The target is an RNase H family protein from Bacillaceae, possibly a single domain of it. The site combines an edge strand, the loop after it and a neighboring helix.

Target sequence: MNVAIYTDGSCLNNGQPDASAGWAVVIKGDIKTTISGKLPGEKQTNNRAELFGLLKALEWVKNHPEAKAAIYSDSKIAIDGLLGDSQRKANRDIWVDIEQICPDIASQLIIVQHVDREENKEADELARKAANALLIFN

Starting minibinder, 76 residues: MNLEVKVFAVEGDKEIKVSKDDIEVERISEDEYYLRFRYDGQTFSLEFPKLRSKNGKMIIFYYSKGRLFIIKLYLQ

Folding the sequences together gives this model.
Amino acid sequence: MNVAIYTDGSCLNNGQPDASAGWAVVIKGDIKTTISGKLPGEKQTNNRAELFGLLKALEWVKNHPEAKAAIYSDSKIAIDGLLGDSQRKANRDIWVDIEQICPDIASQLIIVQHVDREENKEADELARKAANALLIFN
Amino acid sequence: MNLEVKVFAVEGDKEIKVSKDDIEVERISEDEYYLRFRYDGQTFSLEFPKLRSKNGKMIIFYYSKGRLFIIKLYLQ
Repeated sequence: MNVAIYTDGSCLNNGQPDASAGWAVVIKGDIKTTISGKLPGEKQTNNRAELFGLLKALEWVKNHPEAKAAIYSDSKIAIDGLLGDSQRKANRDIWVDIEQICPDIASQLIIVQHVDREENKEADELARKAANALLIFN
Repeated sequence: MNLEVKVFAVEGDKEIKVSKDDIEVERISEDEYYLRFRYDGQTFSLEFPKLRSKNGKMIIFYYSKGRLFIIKLYLQ
């Protein structure tokens, strides 16, 4: 089963006390589905949302052991971190989870590639909508 | 534009860098490249797609002949 996975994060009022972030995972190919949500926790930043979106993409791949995946992100922080071109010091809690998953799914990952924002519009839109969502269910 | 390629063999908990002298990259079409490299007396080859962005960076996870390679590509 072959899929292309586009992931993104978005943060409304980034850098402000009322910042609200969301993430999205768009799956295309032999399976077509989307996953999105608000960024959990107190730290609401764009960088955390982008990394969390990547983590959710990797978790999806782990939960579908017959999947072969190409993963696309417009996040320099995510891509540079995966390449080992940055020290992964910020957002260590998310990076620890990513580092624990990657070895388990290495044979399922075909590529991970940076794409321009213009090629990631659906994931960006869903992440932005998730960042603005109100939790109605109690 | 130049394509920089780094190849790492995963051996247990270590990553061993393959010498650039043992790596060849060639464009085979508008959208595809060919990578050939030697490691531990064996030759490996694969085709991969072009990098899609202006800040072109790609990671390939290549499993062949019982070995895992991590291949890092940069568009200069």

Every structure and binding outcome here is computed, not measured. Each round mutates the template, the best design so far.

Q: Binder Tyr74 rests against target Leu83 and hydrogen-bonds to Asp85. What does Y74M do?

A: Computed binding goes up, and the mutant becomes the template. Met74 only grazes Leu83, but binder Phe61 and Tyr63 gain contact with target Ala106 and Ser107, respectively. The benefit may come from these adjustments elsewhere.

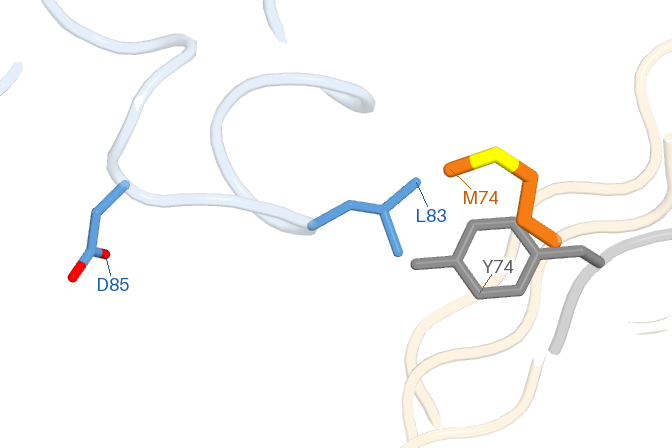
Y74M beside target Leu83 and Asp85, with the old side chain gray, the new one orange and target residues blue. Dashes in these pictures mark polar contacts in a single prediction; the discussion ignores those that don't recur across predictions.

Q: Binder Lys50, in a loop, hydrogen-bonds through its backbone to target Gln113. How does K50R fare?

A: It ranks far lower, and the binder can no longer be placed reliably. Arginine preserves both charge and backbone, so the contacts do not explain this.

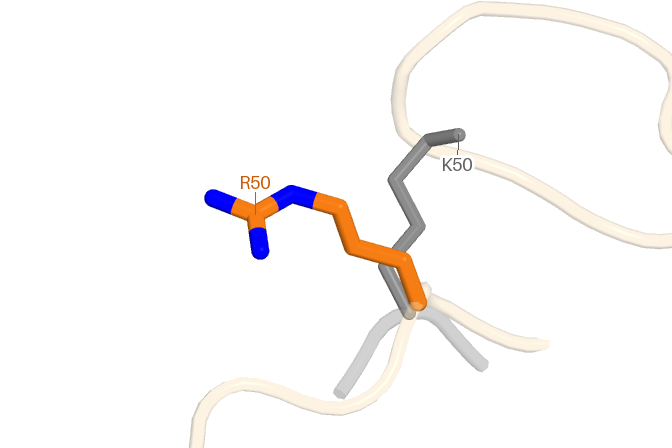
K50R, with no target residue near enough to draw.

Q: Binder Leu51 grazes target Gln113, binder Ser53 hydrogen-bonds to target His114, and binder Met58 lies against target Ile111 and Gln113. What follows from L51I/S53V/M58F?

A: The calculation strongly disfavors the set and finds no dependable binding arrangement. Losing the serine hydroxyl is a plausible cause, but this round cannot separate the mutations.

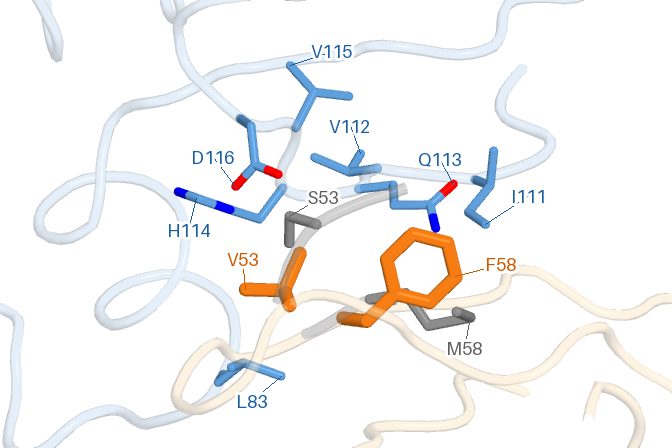
M58F and S53V, laid onto the template's pose, near target Ile111, Gln113 and His114.

Q: Binder Asn55, in the loop, touches target His114. What is the effect of N55Y?

A: It is predicted to boost binding and joins the template. Tyr55 keeps the His114 contact and reaches Lys76 and Asp80 on the target helix, hydrogen-bonding to Asp80. The larger ring probably spans a gap that asparagine cannot.

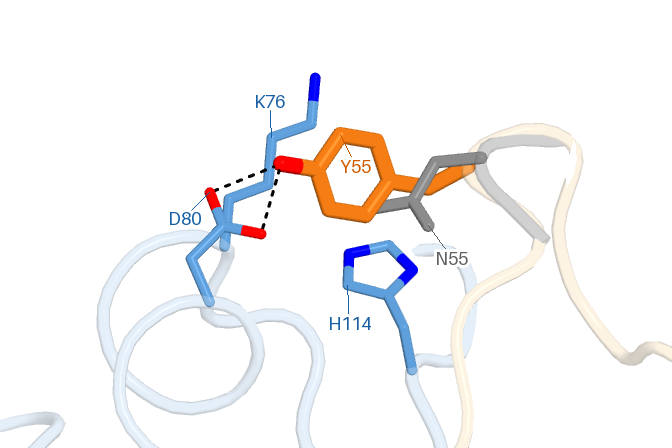
N55Y with target Lys76, Asp80 and His114.

Q: Binder Leu51 lightly contacts target Gln113. Binder Ile59 pairs backbones with target Val112 and meets Leu82 and Leu83, while binder Met74 now rests on Leu83. Where does L51P/I59L/M74Y rank?

A: It ranks higher, and all three mutations carry forward. Pro51 stays marginal to the interface, Leu59 adds packing against Val112, and Tyr74 restores the hydrogen bond to target Asp85. Leucine may fit the hydrophobic patch better, but no mutation can be credited alone, and tyrosine's return does not show that it beats methionine.

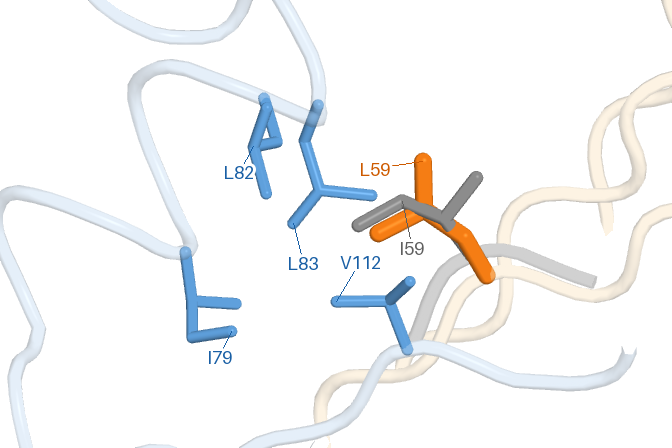
I59L among target Ile79, Leu82, Leu83 and Val112.

Q: Binder Lys72 lies along target Leu83 and hydrogen-bonds to its backbone. What happens with K72I?

A: Computed binding goes down. Ile72 still touches Leu83, but its side chain cannot donate a hydrogen bond, which suggests that nonpolar contact alone is insufficient here.

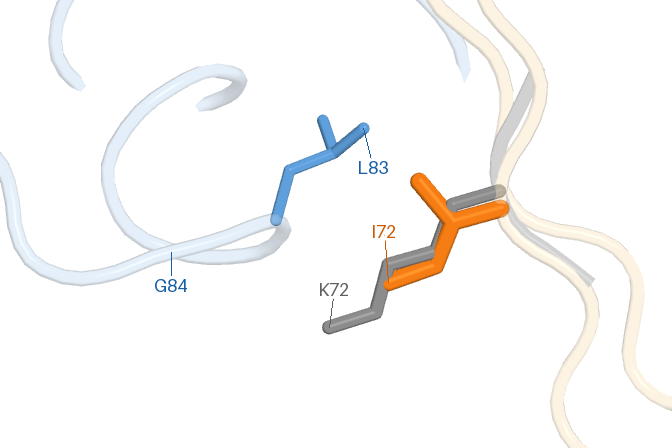
K72I next to target Leu83 and Gly84.

Q: Binder Lys54 touches target Asp116 and hydrogen-bonds to it through the loop backbone. How does K54R compare?

A: It is predicted to be harmless but offers no gain, so the template stays. Arg54 makes the same contacts, probably because a backbone bond depends little on which long, basic side chain is attached.

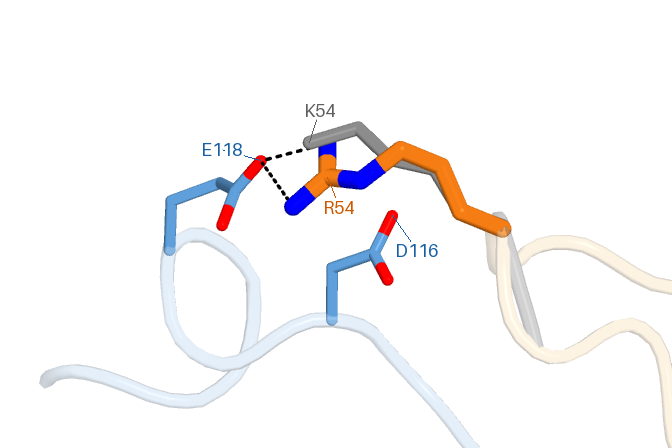
K54R near target Asp116 and Glu118.

Q: Binder Lys54 contacts target Asp116, and binder Ile60 skims target Ile110 and Ile111. Binder Lys57 forms a salt bridge with target Asp80, touches Leu83 and pairs backbones with His114. What does K54R/K57G/I60L do?

A: The combination is predicted to diminish binding. Leu60 settles against Ile111, but Arg54 loses steady contact and Gly57 keeps only the backbone pairing. The lost salt bridge and glycine's flexibility in a strand are likely costs, though neither is tested alone.

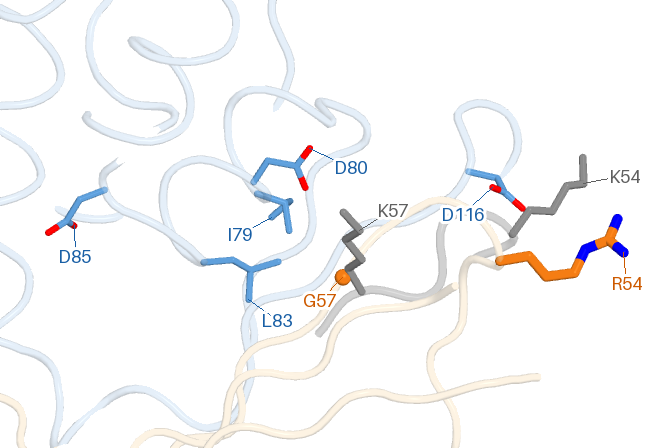
K57G and K54R with target Asp80, Leu83 and Asp116.

Q: Binder Leu59 sits against target Leu82, Leu83 and Val112. What comes of L59S?

A: The mutant ranks lower. Ser59 retains the backbone pairing with Val112 but packs only against Leu83. A small polar side chain probably covers this hydrophobic patch poorly.

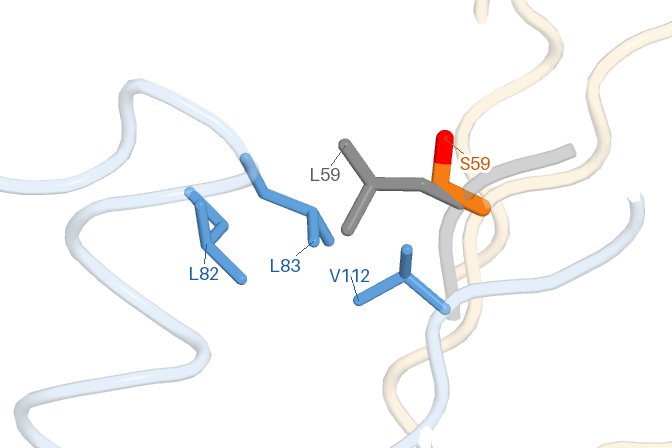
L59S facing target Leu82, Leu83 and Val112.

Q: How does L59F fare, placing an aromatic ring where binder Leu59 meets those same three target residues?

A: Computed binding goes down sharply. Phe59 touches all three and keeps the backbone pairing, so the contacts alone give no explanation. The rigid ring may be too bulky to fit comfortably.

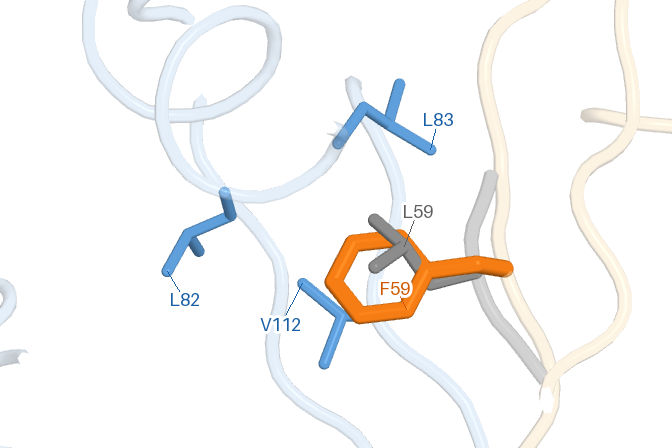
L59F facing target Leu82, Leu83 and Val112.

Q: Binder Ser53 hydrogen-bonds to both the backbone and side chain of target His114, and touches Val115 and Asp116. What does S53V do by itself?

A: It is predicted to be very harmful. Val53 keeps the same neighbors but loses both hydrogen bonds. Binder Lys54 and Tyr55 also lose their bonds to target Asp116 and Asp80, suggesting that the hydroxyl positions the whole loop. This mutation could account for the third round's result.

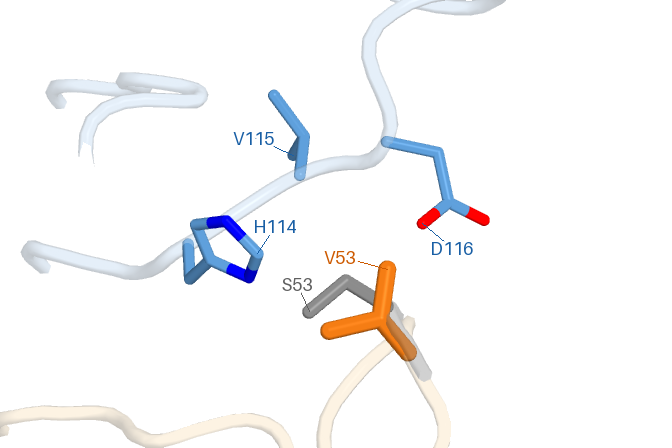
S53V beside target His114, Val115 and Asp116.

Q: Binder Lys72 donates a hydrogen bond to the backbone of target Leu83. What is the result of reversing its charge with K72E?

A: The design ranks far lower, with no trustworthy placement on the target. Glutamate cannot donate that bond, and it may be repelled by target Asp80 and Asp85.

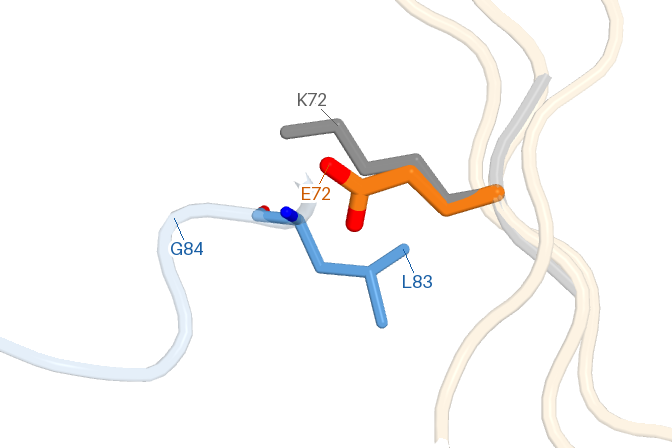
K72E, laid onto the template's pose, near target Leu83 and Gly84.

Q: Binder Tyr55 contacts target Lys76, Asp80 and His114, and binder Met58 covers target Ile111 and Gln113. Binder Tyr63 now has no stable partner on the target. How does Y55M/M58R/Y63F perform?

A: It is strongly disfavored by the calculation. Met55 loses Asp80, Arg58 adds a hydrogen bond to Gln113, and Phe63 remains unengaged. Binder Arg52 also loses its bonds to target Tyr6 and Gln113 and its contact with target Tyr72. These losses may outweigh the new bond, but no single mutation can be blamed.

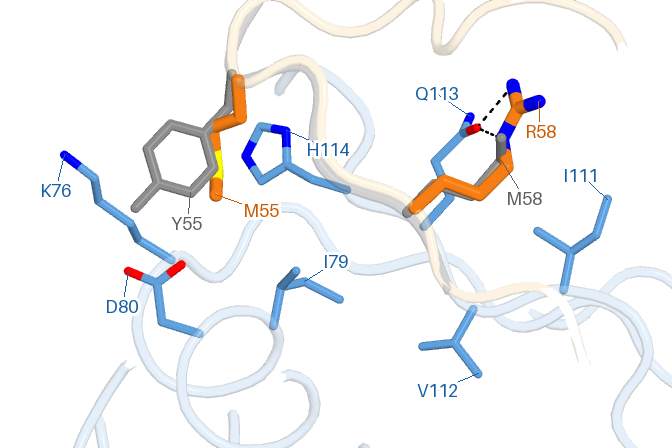
Y55M and M58R with target Lys76, Asp80, Ile111, Gln113 and His114.

Q: Binder Phe61 nestles against target Ala106, Leu109 and Val112 and pairs backbones with Ile110. What about F61Q?

A: It is predicted to diminish binding. Gln61 keeps the pairing and hydrogen-bonds to the backbones of Ala106 and Leu109, but packs only against Ala106. Polar groups must shed water to form such bonds, so they probably repay less than the ring's burial provides.

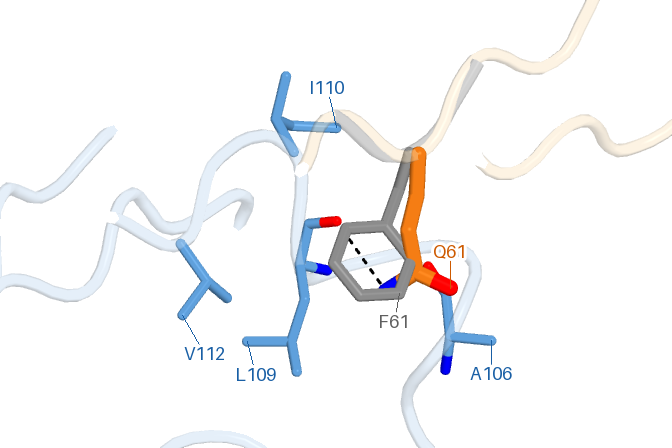
F61Q among target Ala106, Leu109, Ile110 and Val112.

Q: Binder Tyr74 contacts target Leu83 and hydrogen-bonds to Asp85. Where does Y74W rank?

A: It ranks about level with the template, which keeps tyrosine. Trp74 makes the same contacts, probably because it too combines an aromatic surface with a hydrogen-bond donor.

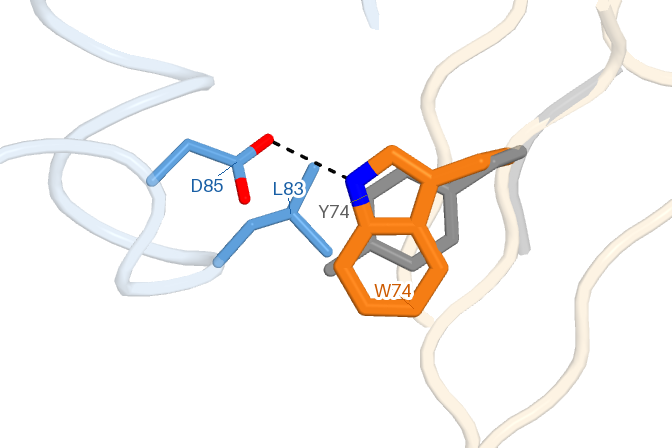
Y74W beside target Leu83 and Asp85.

Q: The side chain of binder Leu59 meets target Leu82, Leu83 and Val112. What happens with L59G?

A: The calculation disfavors it. Only the backbone pairing with Val112 survives at this position, and binder Lys72 and Tyr74 stop packing against Leu83. As with serine, the patch is probably left underfilled, although both cost less than phenylalanine.

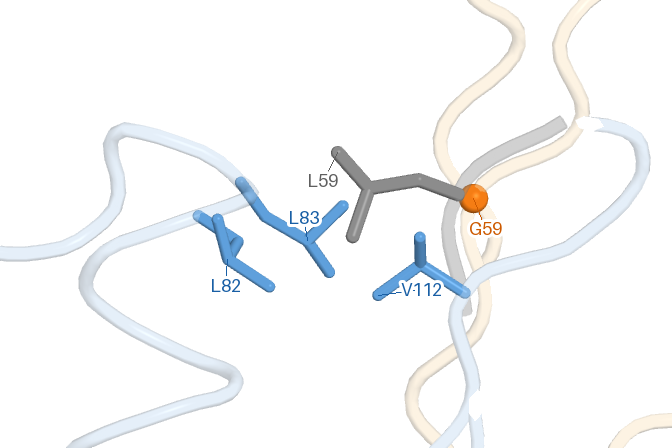
L59G facing target Leu82, Leu83 and Val112.

Q: Binder Lys72 both packs against target Leu83 and bonds to its backbone. What is the effect of K72W?

A: Computed binding goes down steeply. Trp72 keeps the packing without the hydrogen bond, and binder Lys54 loses its bond to target Asp116. Together, the replacements at position 72 suggest a need for lysine's flexible reach and positive tip.

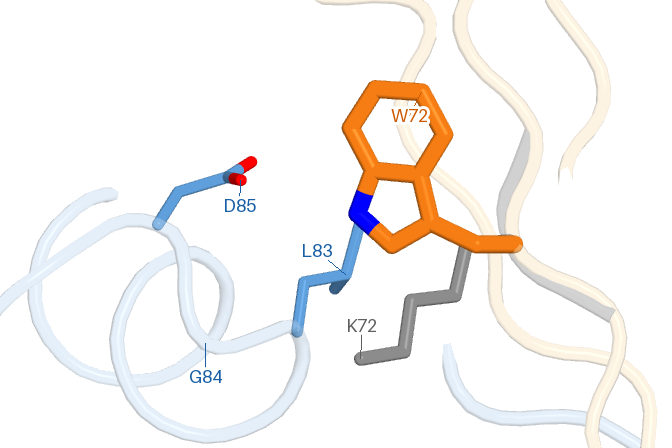
K72W near target Leu83, Gly84 and Asp85.

The best design is the template from the fifth round, which ranks far higher than the start. It carries L51P/N55Y/I59L, with position 74 back at tyrosine.

Final sequence: MNLEVKVFAVEGDKEIKVSKDDIEVERISEDEYYLRFRYDGQTFSLEFPKPRSKYGKMLIFYYSKGRLFIIKLYLQ

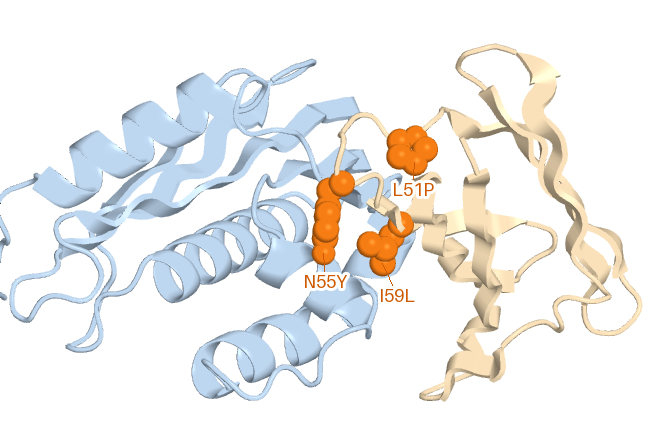
The final complex, with the target pale blue, the binder pale orange and side chains that differ from the start as orange spheres.

The predictions favor a binder strand whose residues 57, 59 and 61 pair backbones with target His114, Val112 and Ile110. Along it, they favor a medium aliphatic side chain, Leu59, against target Leu82, Leu83 and Val112, and an aromatic Phe61 against target Ala106 and Leu109. Binder Lys57, bridging to target Asp80, and binder Met58, over target Ile111, also appear useful, though each is changed only in combination.

In the binder loop, the preferred residues are a small, hydroxyl-bearing Ser53 for target His114 and a Tyr55 that reaches target Asp80. Binder Arg52, never mutated, engages target Tyr6, Tyr72, Gln113 and Glu119. On the next binder strand, Lys72 is favored for the backbone of target Leu83. Position 74 accepts tyrosine, tryptophan or, in the starting design, methionine, and position 54 accepts lysine or arginine.

The calculations argue against valine at binder position 53, tiny or aromatic side chains at 59, glutamine at 61, and hydrophobic or acidic residues at 72. They also disfavor arginine at 50, however conservative that mutation looks.